Mutating a minibinder against a peptidyl-prolyl cis-trans isomerase

The target, a peptidyl-prolyl cis-trans isomerase from a bilaterian animal, has this sequence: MSVTLHTDVGDLKIELFCDACPKACENFLALCASDYYSGCVFIRNIKGFIVQTGDPTNTGKNGQSIWGQKFDDEFKETIKHTDRGMVSMANNGPNANASQFFITYAAQPNLDLKYTLFGRVIDGFDALDELEKLPVNPKNYRPHVDKKINGVTIHANPLAT

The starting binder, a helical protein of 81 residues, has this sequence: DEDDAEEEEKIFKFLARQKSRFRKAYKKLKKNGSKKELEKLYKKLKKKILKNVSKYFDKFPLAKAHADVAFKEMKELVKKQ

This is the structural model for those sequences.
Amino acid sequence: MSVTLHTDVGDLKIELFCDACPKACENFLALCASDYYSGCVFIRNIKGFIVQTGDPTNTGKNGQSIWGQKFDDEFKETIKHTDRGMVSMANNGPNANASQFFITYAAQPNLDLKYTLFGRVIDGFDALDELEKLPVNPKNYRPHVDKKINGVTIHANPLAT
Amino acid sequence: DEDDAEEEEKIFKFLARQKSRFRKAYKKLKKNGSKKELEKLYKKLKKKILKNVSKYFDKFPLAKAHADVAFKEMKELVKKQ
Repeated sequence: MSVTLHTDVGDLKIELFCDACPKACENFLALCASDYYSGCVFIRNIKGFIVQTGDPTNTGKNGQSIWGQKFDDEFKETIKHTDRGMVSMANNGPNANASQFFITYAAQPNLDLKYTLFGRVIDGFDALDELEKLPVNPKNYRPHVDKKINGVTIHANPLAT
Repeated sequence: DEDDAEEEEKIFKFLARQKSRFRKAYKKLKKNGSKKELEKLYKKLKKKILKNVSKYFDKFPLAKAHADVAFKEMKELVKKQ
């Protein structure tokens, strides 16, 4: 199962690890299907580290799961932040996942087993490169010109084998 | 919660400021300075970062990971000098 994020800098195709992270993927897919992420800005963009989005208030402080409440982490020893393009839930502590997520620009072993890694970018690395190049406010890492998710296409049937 | 999100944001803003200070100094010292002066600044800023924010690293692993990336970046710029 995969989705395409249609962004101001191009399309990002993300494979979802639905077997490993069933709650995170159910939440993410349901939020995508409800257009929850349309208009979400990339609020924090740190070259060589991560880019973060998924808060419809665009402050980085808000967002809700599809259930309206925080949900538990889903860690797997075999799924680690080994590469550019790893997609993980953002949160403010253990078992506090809602809607925000980040994409890695490089391997980030210090994040392993601390954030639910529920997917990876499999196409659109040119768009990821364009995100990484964006000039940011050096005080808060917010791009000087807001770039946003315009919509999401879901490519796979949830019932696929 | 909202208080924790604001606390993490403050840590990221603090780290961003120290990183900006270092890159500004790197540009200045590359033109007119020495590797030894840049290394002194790296050690000073690393010490300042750890003093101010290391107590939050268990609570905010993303902030810790960012600080580690920032230290690596600064150290690499010292080596390039």

The site spans the target's strand residues Arg44, Ile46, Phe49 and Phe102, helix residues Asn110 and Leu111, and loop residues including Lys61, Asn92, Tyr115 and the stretch from Lys139 to Tyr141. The binder's first helix runs past Lys61, Arg44 and that stretch, while its third helix lies against the largely nonpolar surface around Phe49. All structures and binding effects described here come from computation, not from experiments. Each design is made from the best one so far, called the incumbent, and compared with it.

What happens when the binder's histidine 66 is changed to methionine? His66, in the third helix, rests against the target's Ile46, Phe49 and Tyr141 and forms a hydrogen bond with Tyr141.

Prediction: The mutation is disfavored by the calculation, and the starting design remains the incumbent. No reliable bound arrangement emerges, so the new contacts are unknown. Methionine has neither a flat ring nor histidine's hydrogen-bonding nitrogens, and either loss could matter.

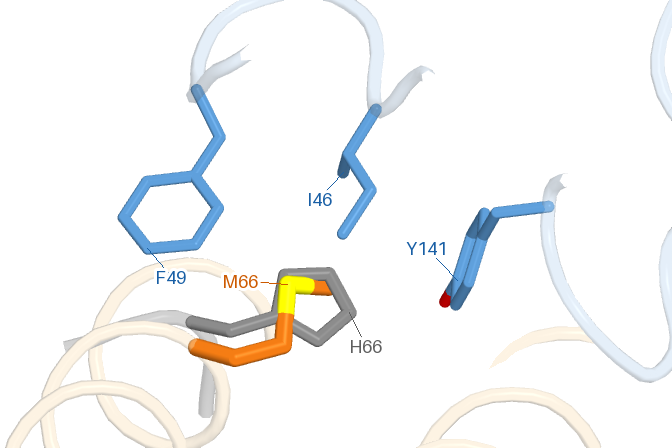
Histidine 66 to methionine near the target's Ile46, Phe49 and Tyr141, with the old side chain in gray, the new one in orange and target residues in blue. Only one of the repeated predictions is pictured each time, with dashes for its possible hydrogen bonds; the text goes by what most predictions agree on, which may be fewer bonds.

Glu9, in the binder's first helix, forms a salt bridge with the target's Arg44. How does the mutation of glutamate 9 to aspartate fare?

Prediction: Computed binding goes up, and this design becomes the incumbent. Asp9 makes the same salt bridge, so the contacts alone do not explain the gain. One possibility is that the shorter side chain gives up less freedom of motion when it pairs with the arginine.

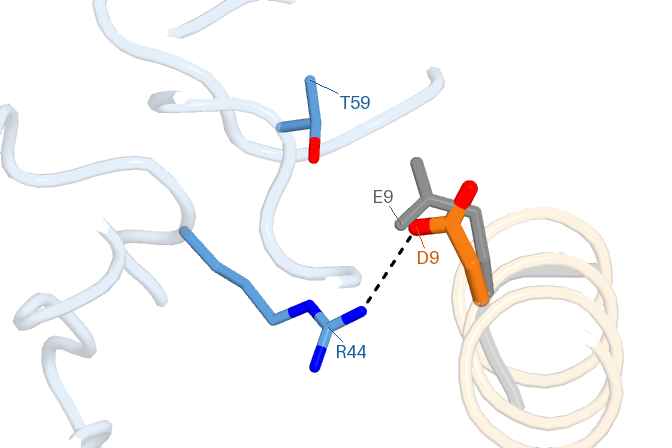
Glutamate 9 to aspartate, shown with the target's Arg44 and Thr59.

With Asp9 in place, what is the effect of changing histidine 66 to phenylalanine? The binder's histidine still touches Ile46, Phe49 and Tyr141, with a hydrogen bond to the tyrosine.

Prediction: This design is expected to be a weaker binder and is set aside. Phe66 touches the same target residues but cannot make the hydrogen bond, and the binder's Glu8 also loses one to the target's Asn92. A ring seems sufficient for the packing, while the polar link to Tyr141 probably adds something further.

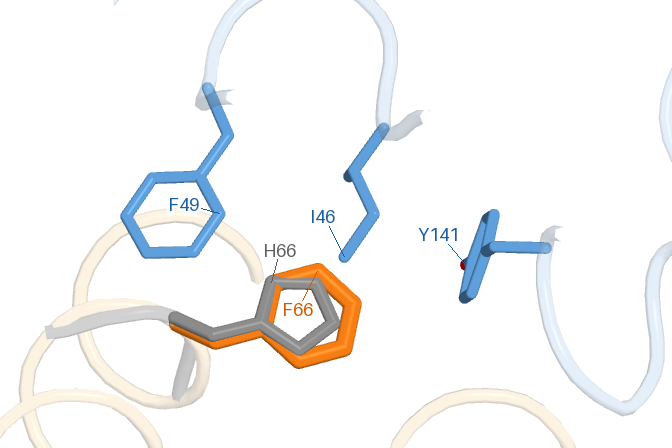
Histidine 66 to phenylalanine, shown with the target's Ile46, Phe49 and Tyr141.

The binder's Glu8, in the first helix, pairs with the target's Arg44 in the starting design but hydrogen bonds to Asn92 in the incumbent. What follows from changing glutamate 8 to phenylalanine?

Prediction: The design comes out behind in the prediction, so it is dropped. Phe8 lies against Arg44, and the binder's Phe12 gains contact with the target's Phe49, but the hydrogen bond to Asn92 is gone. The added packing apparently does not make up for losing a polar partner for that loop.

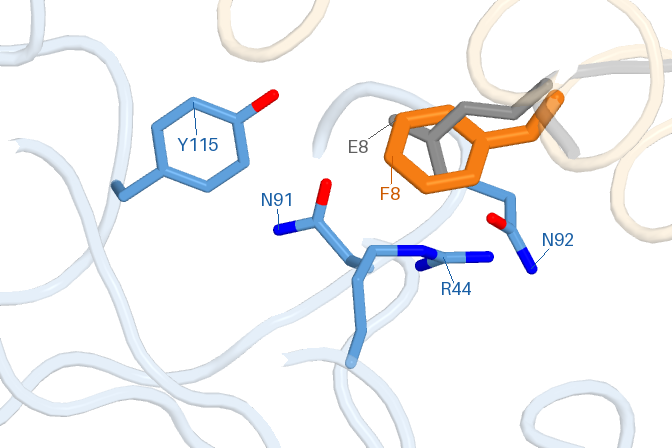
Glutamate 8 to phenylalanine, shown with the target's Arg44, Asn91, Asn92 and Tyr115.

What about glutamate 8 to asparagine, which replaces the same partner of the target's Asn92 with a shorter, neutral amide?

Prediction: The mutation is predicted to strengthen binding, and the new incumbent carries both Asn8 and Asp9. Asn8 keeps the hydrogen bond to Asn92. The binder's Asp9 now also lies against the target's Lys61, although the binder's Lys13 comes close to that same positive charge. Position 8 seems to need hydrogen bonding more than charge, and the shorter residue may let its neighbor settle more snugly.

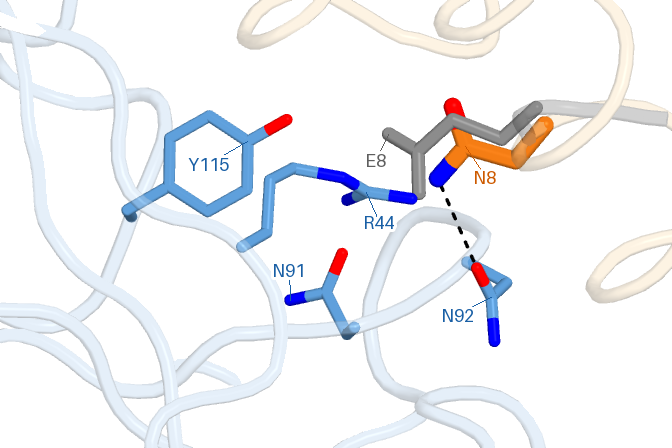
Glutamate 8 to asparagine, shown with the target's Arg44, Asn91, Asn92 and Tyr115.

How does histidine 66 to phenylalanine behave now that the binder has Asn8? His66 retains its packing against the target's Ile46, Phe49 and Tyr141 and its hydrogen bond to Tyr141.

Prediction: Computed binding goes down, and His66 stays. Phenylalanine again preserves the packing without the hydrogen bond. The binder's Lys19 picks up a hydrogen bond to Tyr141, and its Lys13 moves away from the target's Lys61, yet these shifts do not rescue the design. Together with the methionine result, this suggests that the position suits a ring that can also hydrogen bond.

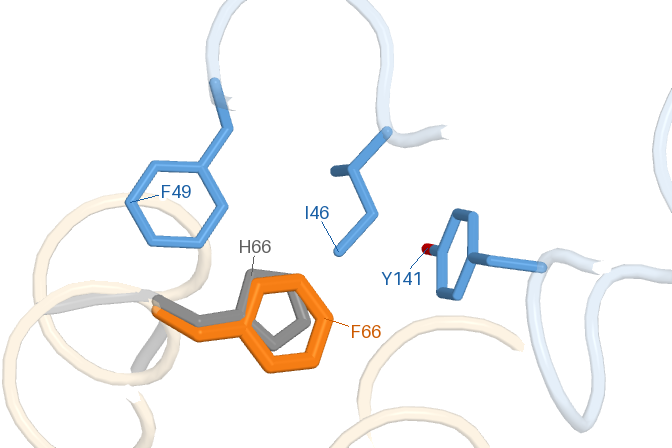
Histidine 66 to phenylalanine in the binder carrying Asn8, shown with the target's Ile46, Phe49 and Tyr141.

The binder's Asp9 now forms salt bridges with the target's Arg44 and Lys61 and rests against the lysine. What does changing aspartate 9 to asparagine do?

Prediction: The calculation disfavors it, and Asp9 is retained. Asn9 hydrogen bonds to Arg44, but the salt bridges and the packing against Lys61 disappear. The binder's Lys13 is also no longer near Lys61. Since the two side chains are almost the same size, the missing negative charge is the likely cause. Of the residues tried here, the short acid fares best.

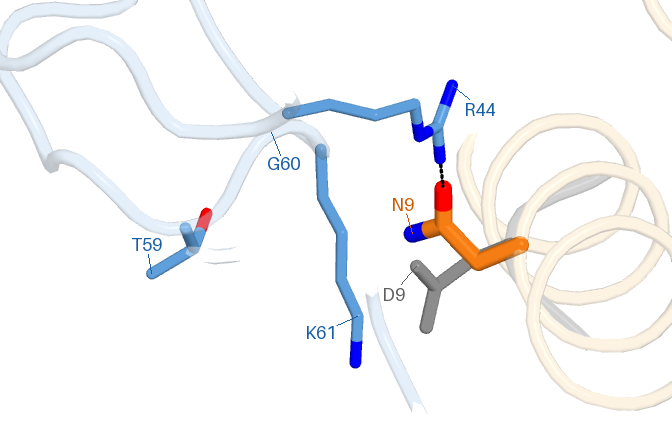
Aspartate 9 to asparagine, shown with the target's Arg44, Thr59, Gly60 and Lys61.

Lys19, farther along the binder's first helix, only grazes the target's Ile46 and Tyr141. What is the result of changing lysine 19 to alanine?

Prediction: The mutation is predicted to weaken binding and is not kept. Ala19 retains just a faint contact with Tyr141. Such light contacts explain little, though the long lysine side chain may help cover the edge of this nonpolar patch.

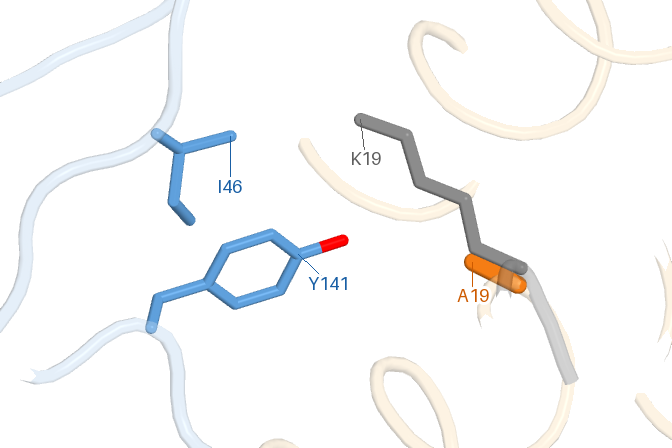
Lysine 19 to alanine, shown with the target's Ile46 and Tyr141.

Near the start of the first helix, the binder's Ala5 sits against the target's Lys61. How does alanine 5 to aspartate compare with the incumbent?

Prediction: It comes out far behind in the prediction, with no dependable model of the complex, and Ala5 stays. An acid beside a lysine can form a salt bridge, but only with suitable room and geometry. The alanine may fit a close contact where a larger, charged group would be crowded or cut off from water.

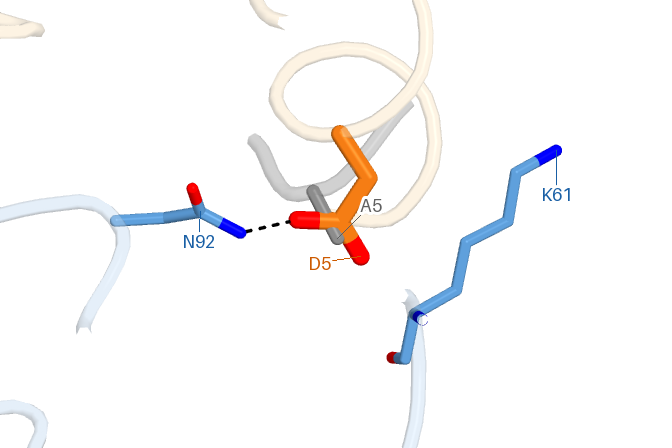
Alanine 5 to aspartate, shown with the target's Lys61 and Asn92.

Leu15, in the binder's first helix, brushes the target's Tyr141. What happens on changing leucine 15 to methionine?

Prediction: Computed binding is about the same, and the incumbent stands. Met15 makes an equally marginal contact with Tyr141. Exchanging similar nonpolar side chains probably matters little this far toward the rim of the interface.

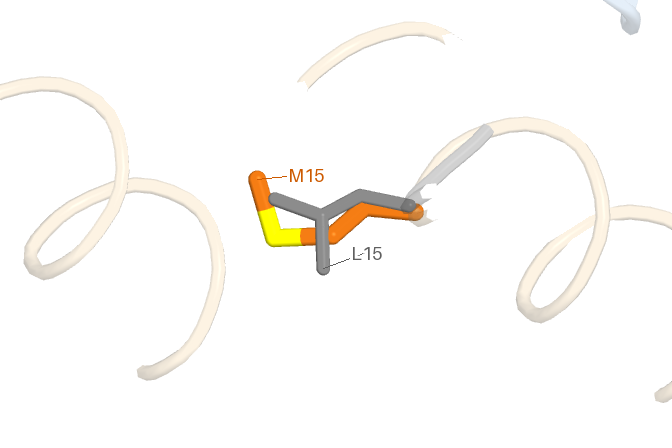
Leucine 15 to methionine, with no target residue near enough to be drawn.

What is the effect of aspartate 4 to lysine? This reverses the charge of a residue early in the binder's first helix that has only a glancing contact with the target's Asn92.

Prediction: The calculation shows no clear preference, so Asp4 is left in place. Lys4 also just skims Asn92. The position probably faces mostly toward water, where either charge is acceptable.

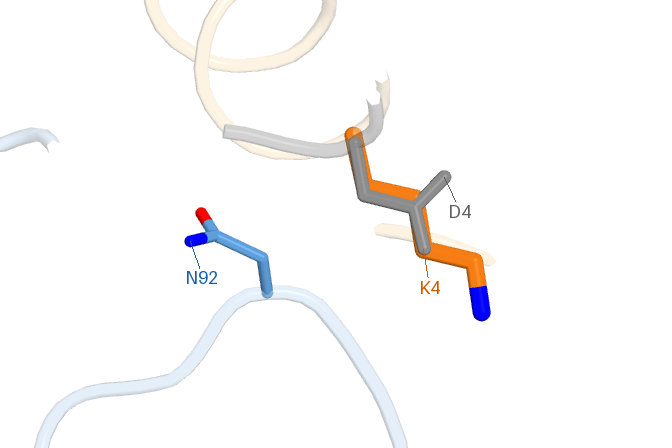
Aspartate 4 to lysine, shown with the target's Asn92.

The binder's Lys13, in the first helix, rests on the target's Asn140 and lies near the like-charged Lys61. How does lysine 13 to arginine fare?

Prediction: The design is expected to bind about as well as the incumbent, which is retained. Arg13 keeps the contact with Asn140 and is no longer close to Lys61. That suggests the nearby like charge costs little, and that either long, basic side chain can serve.

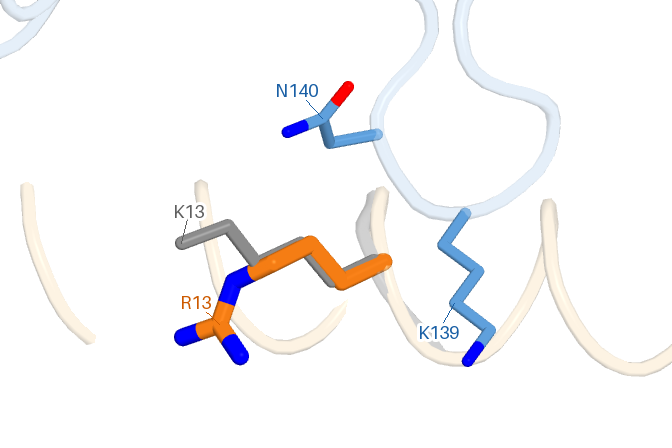
Lysine 13 to arginine, shown with the target's Lys139 and Asn140.

What about leucine 15 to valine, which puts a shorter, branched side chain where the binder lightly touches the target's Tyr141?

Prediction: The two designs come out roughly level in the prediction, and Leu15 stays. Val15 has no consistent contact with the target, and the binder's Lys13 moves away from the target's Lys61. As with methionine, the result implies that position 15 contributes little to the interface.

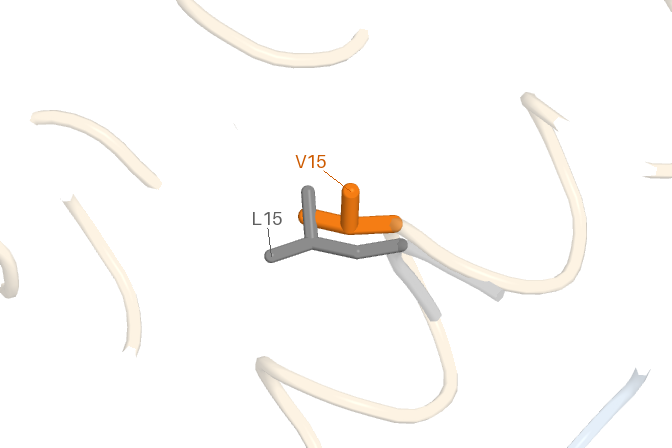
Leucine 15 to valine, with no target residue lying close enough to appear.

Phe12, in the middle of the binder's first helix, lies against the target's Arg44 and Ile46. What follows from changing phenylalanine 12 to glutamine?

Prediction: Computed binding goes down sharply, and the design is discarded. The calculation cannot place it on the target with confidence. An aromatic ring can cover both an isoleucine and the flat face of an arginine, and a flexible, polar glutamine is probably a poor substitute for that broad surface.

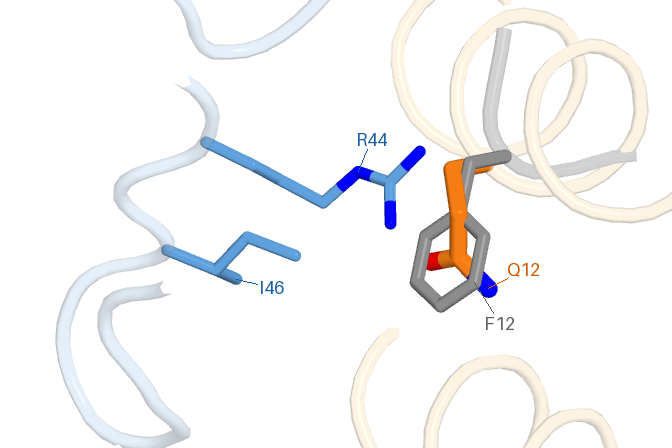
Phenylalanine 12 to glutamine, with the variant laid onto the incumbent's pose beside the target's Arg44 and Ile46.

One helical turn along, the binder's Ala16 nestles against the target's Lys139 and Tyr141. What does changing alanine 16 to valine do?

Prediction: The mutation is strongly disfavored by the calculation, which finds no trustworthy bound structure, and Ala16 stays. Valine's branching may crowd the target loop where a single methyl group fits. Valine is also less suited to helices than alanine, which could add to the cost.

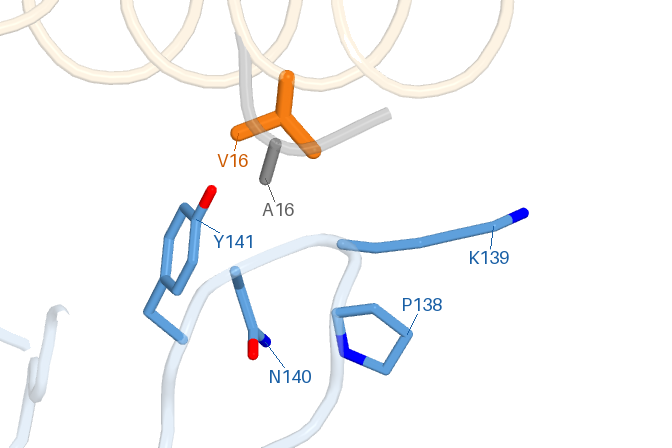
Alanine 16 to valine, shown with the target's Pro138, Lys139, Asn140 and Tyr141.

The best design overall combines glutamate 9 to aspartate with glutamate 8 to asparagine. It is predicted to be a much stronger binder than the starting design, and its interface is modelled with confidence. Its sequence is: DEDDAEENDKIFKFLARQKSRFRKAYKKLKKNGSKKELEKLYKKLKKKILKNVSKYFDKFPLAKAHADVAFKEMKELVKKQ

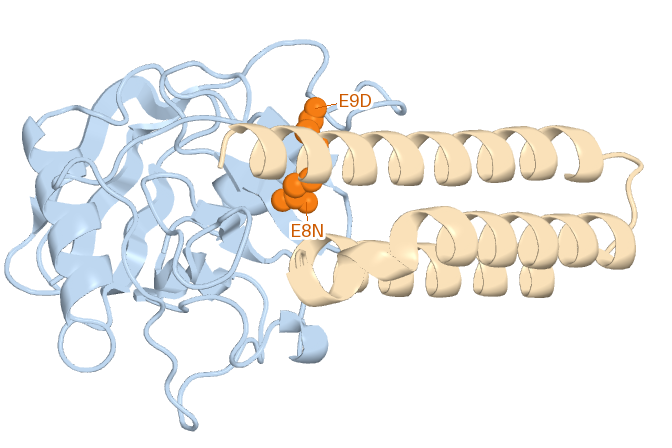
The whole final complex, with the target in pale blue, the binder in pale orange and the side chains that differ from the start as orange spheres.

On the binder's first helix, the predictions favor a short acid at position 9 to pair with the target's Arg44 and Lys61, and a small neutral amide at position 8 for Asn92. They also favor an aromatic ring at 12 over Arg44 and Ile46, alanine at the apparently tight positions 5 and 16, and lysine over alanine at 19. Positions 4, 13 and 15 tolerate the substitutions tried.

On the third helix, the predictions favor histidine at 66, which both packs against the target and hydrogen bonds to Tyr141. The binder's Pro61, Leu62, Ala65 and Val69 cover the patch around the target's Phe49, Leu111 and Tyr115, and its Asp68 hydrogen bonds to Asn110, though none of these is tested by mutation. The changes to avoid, by these calculations, are added bulk or charge at 5, added bulk at 16, a polar replacement for Phe12, loss of the charge at 9, and nonpolar replacements at 8 or 66.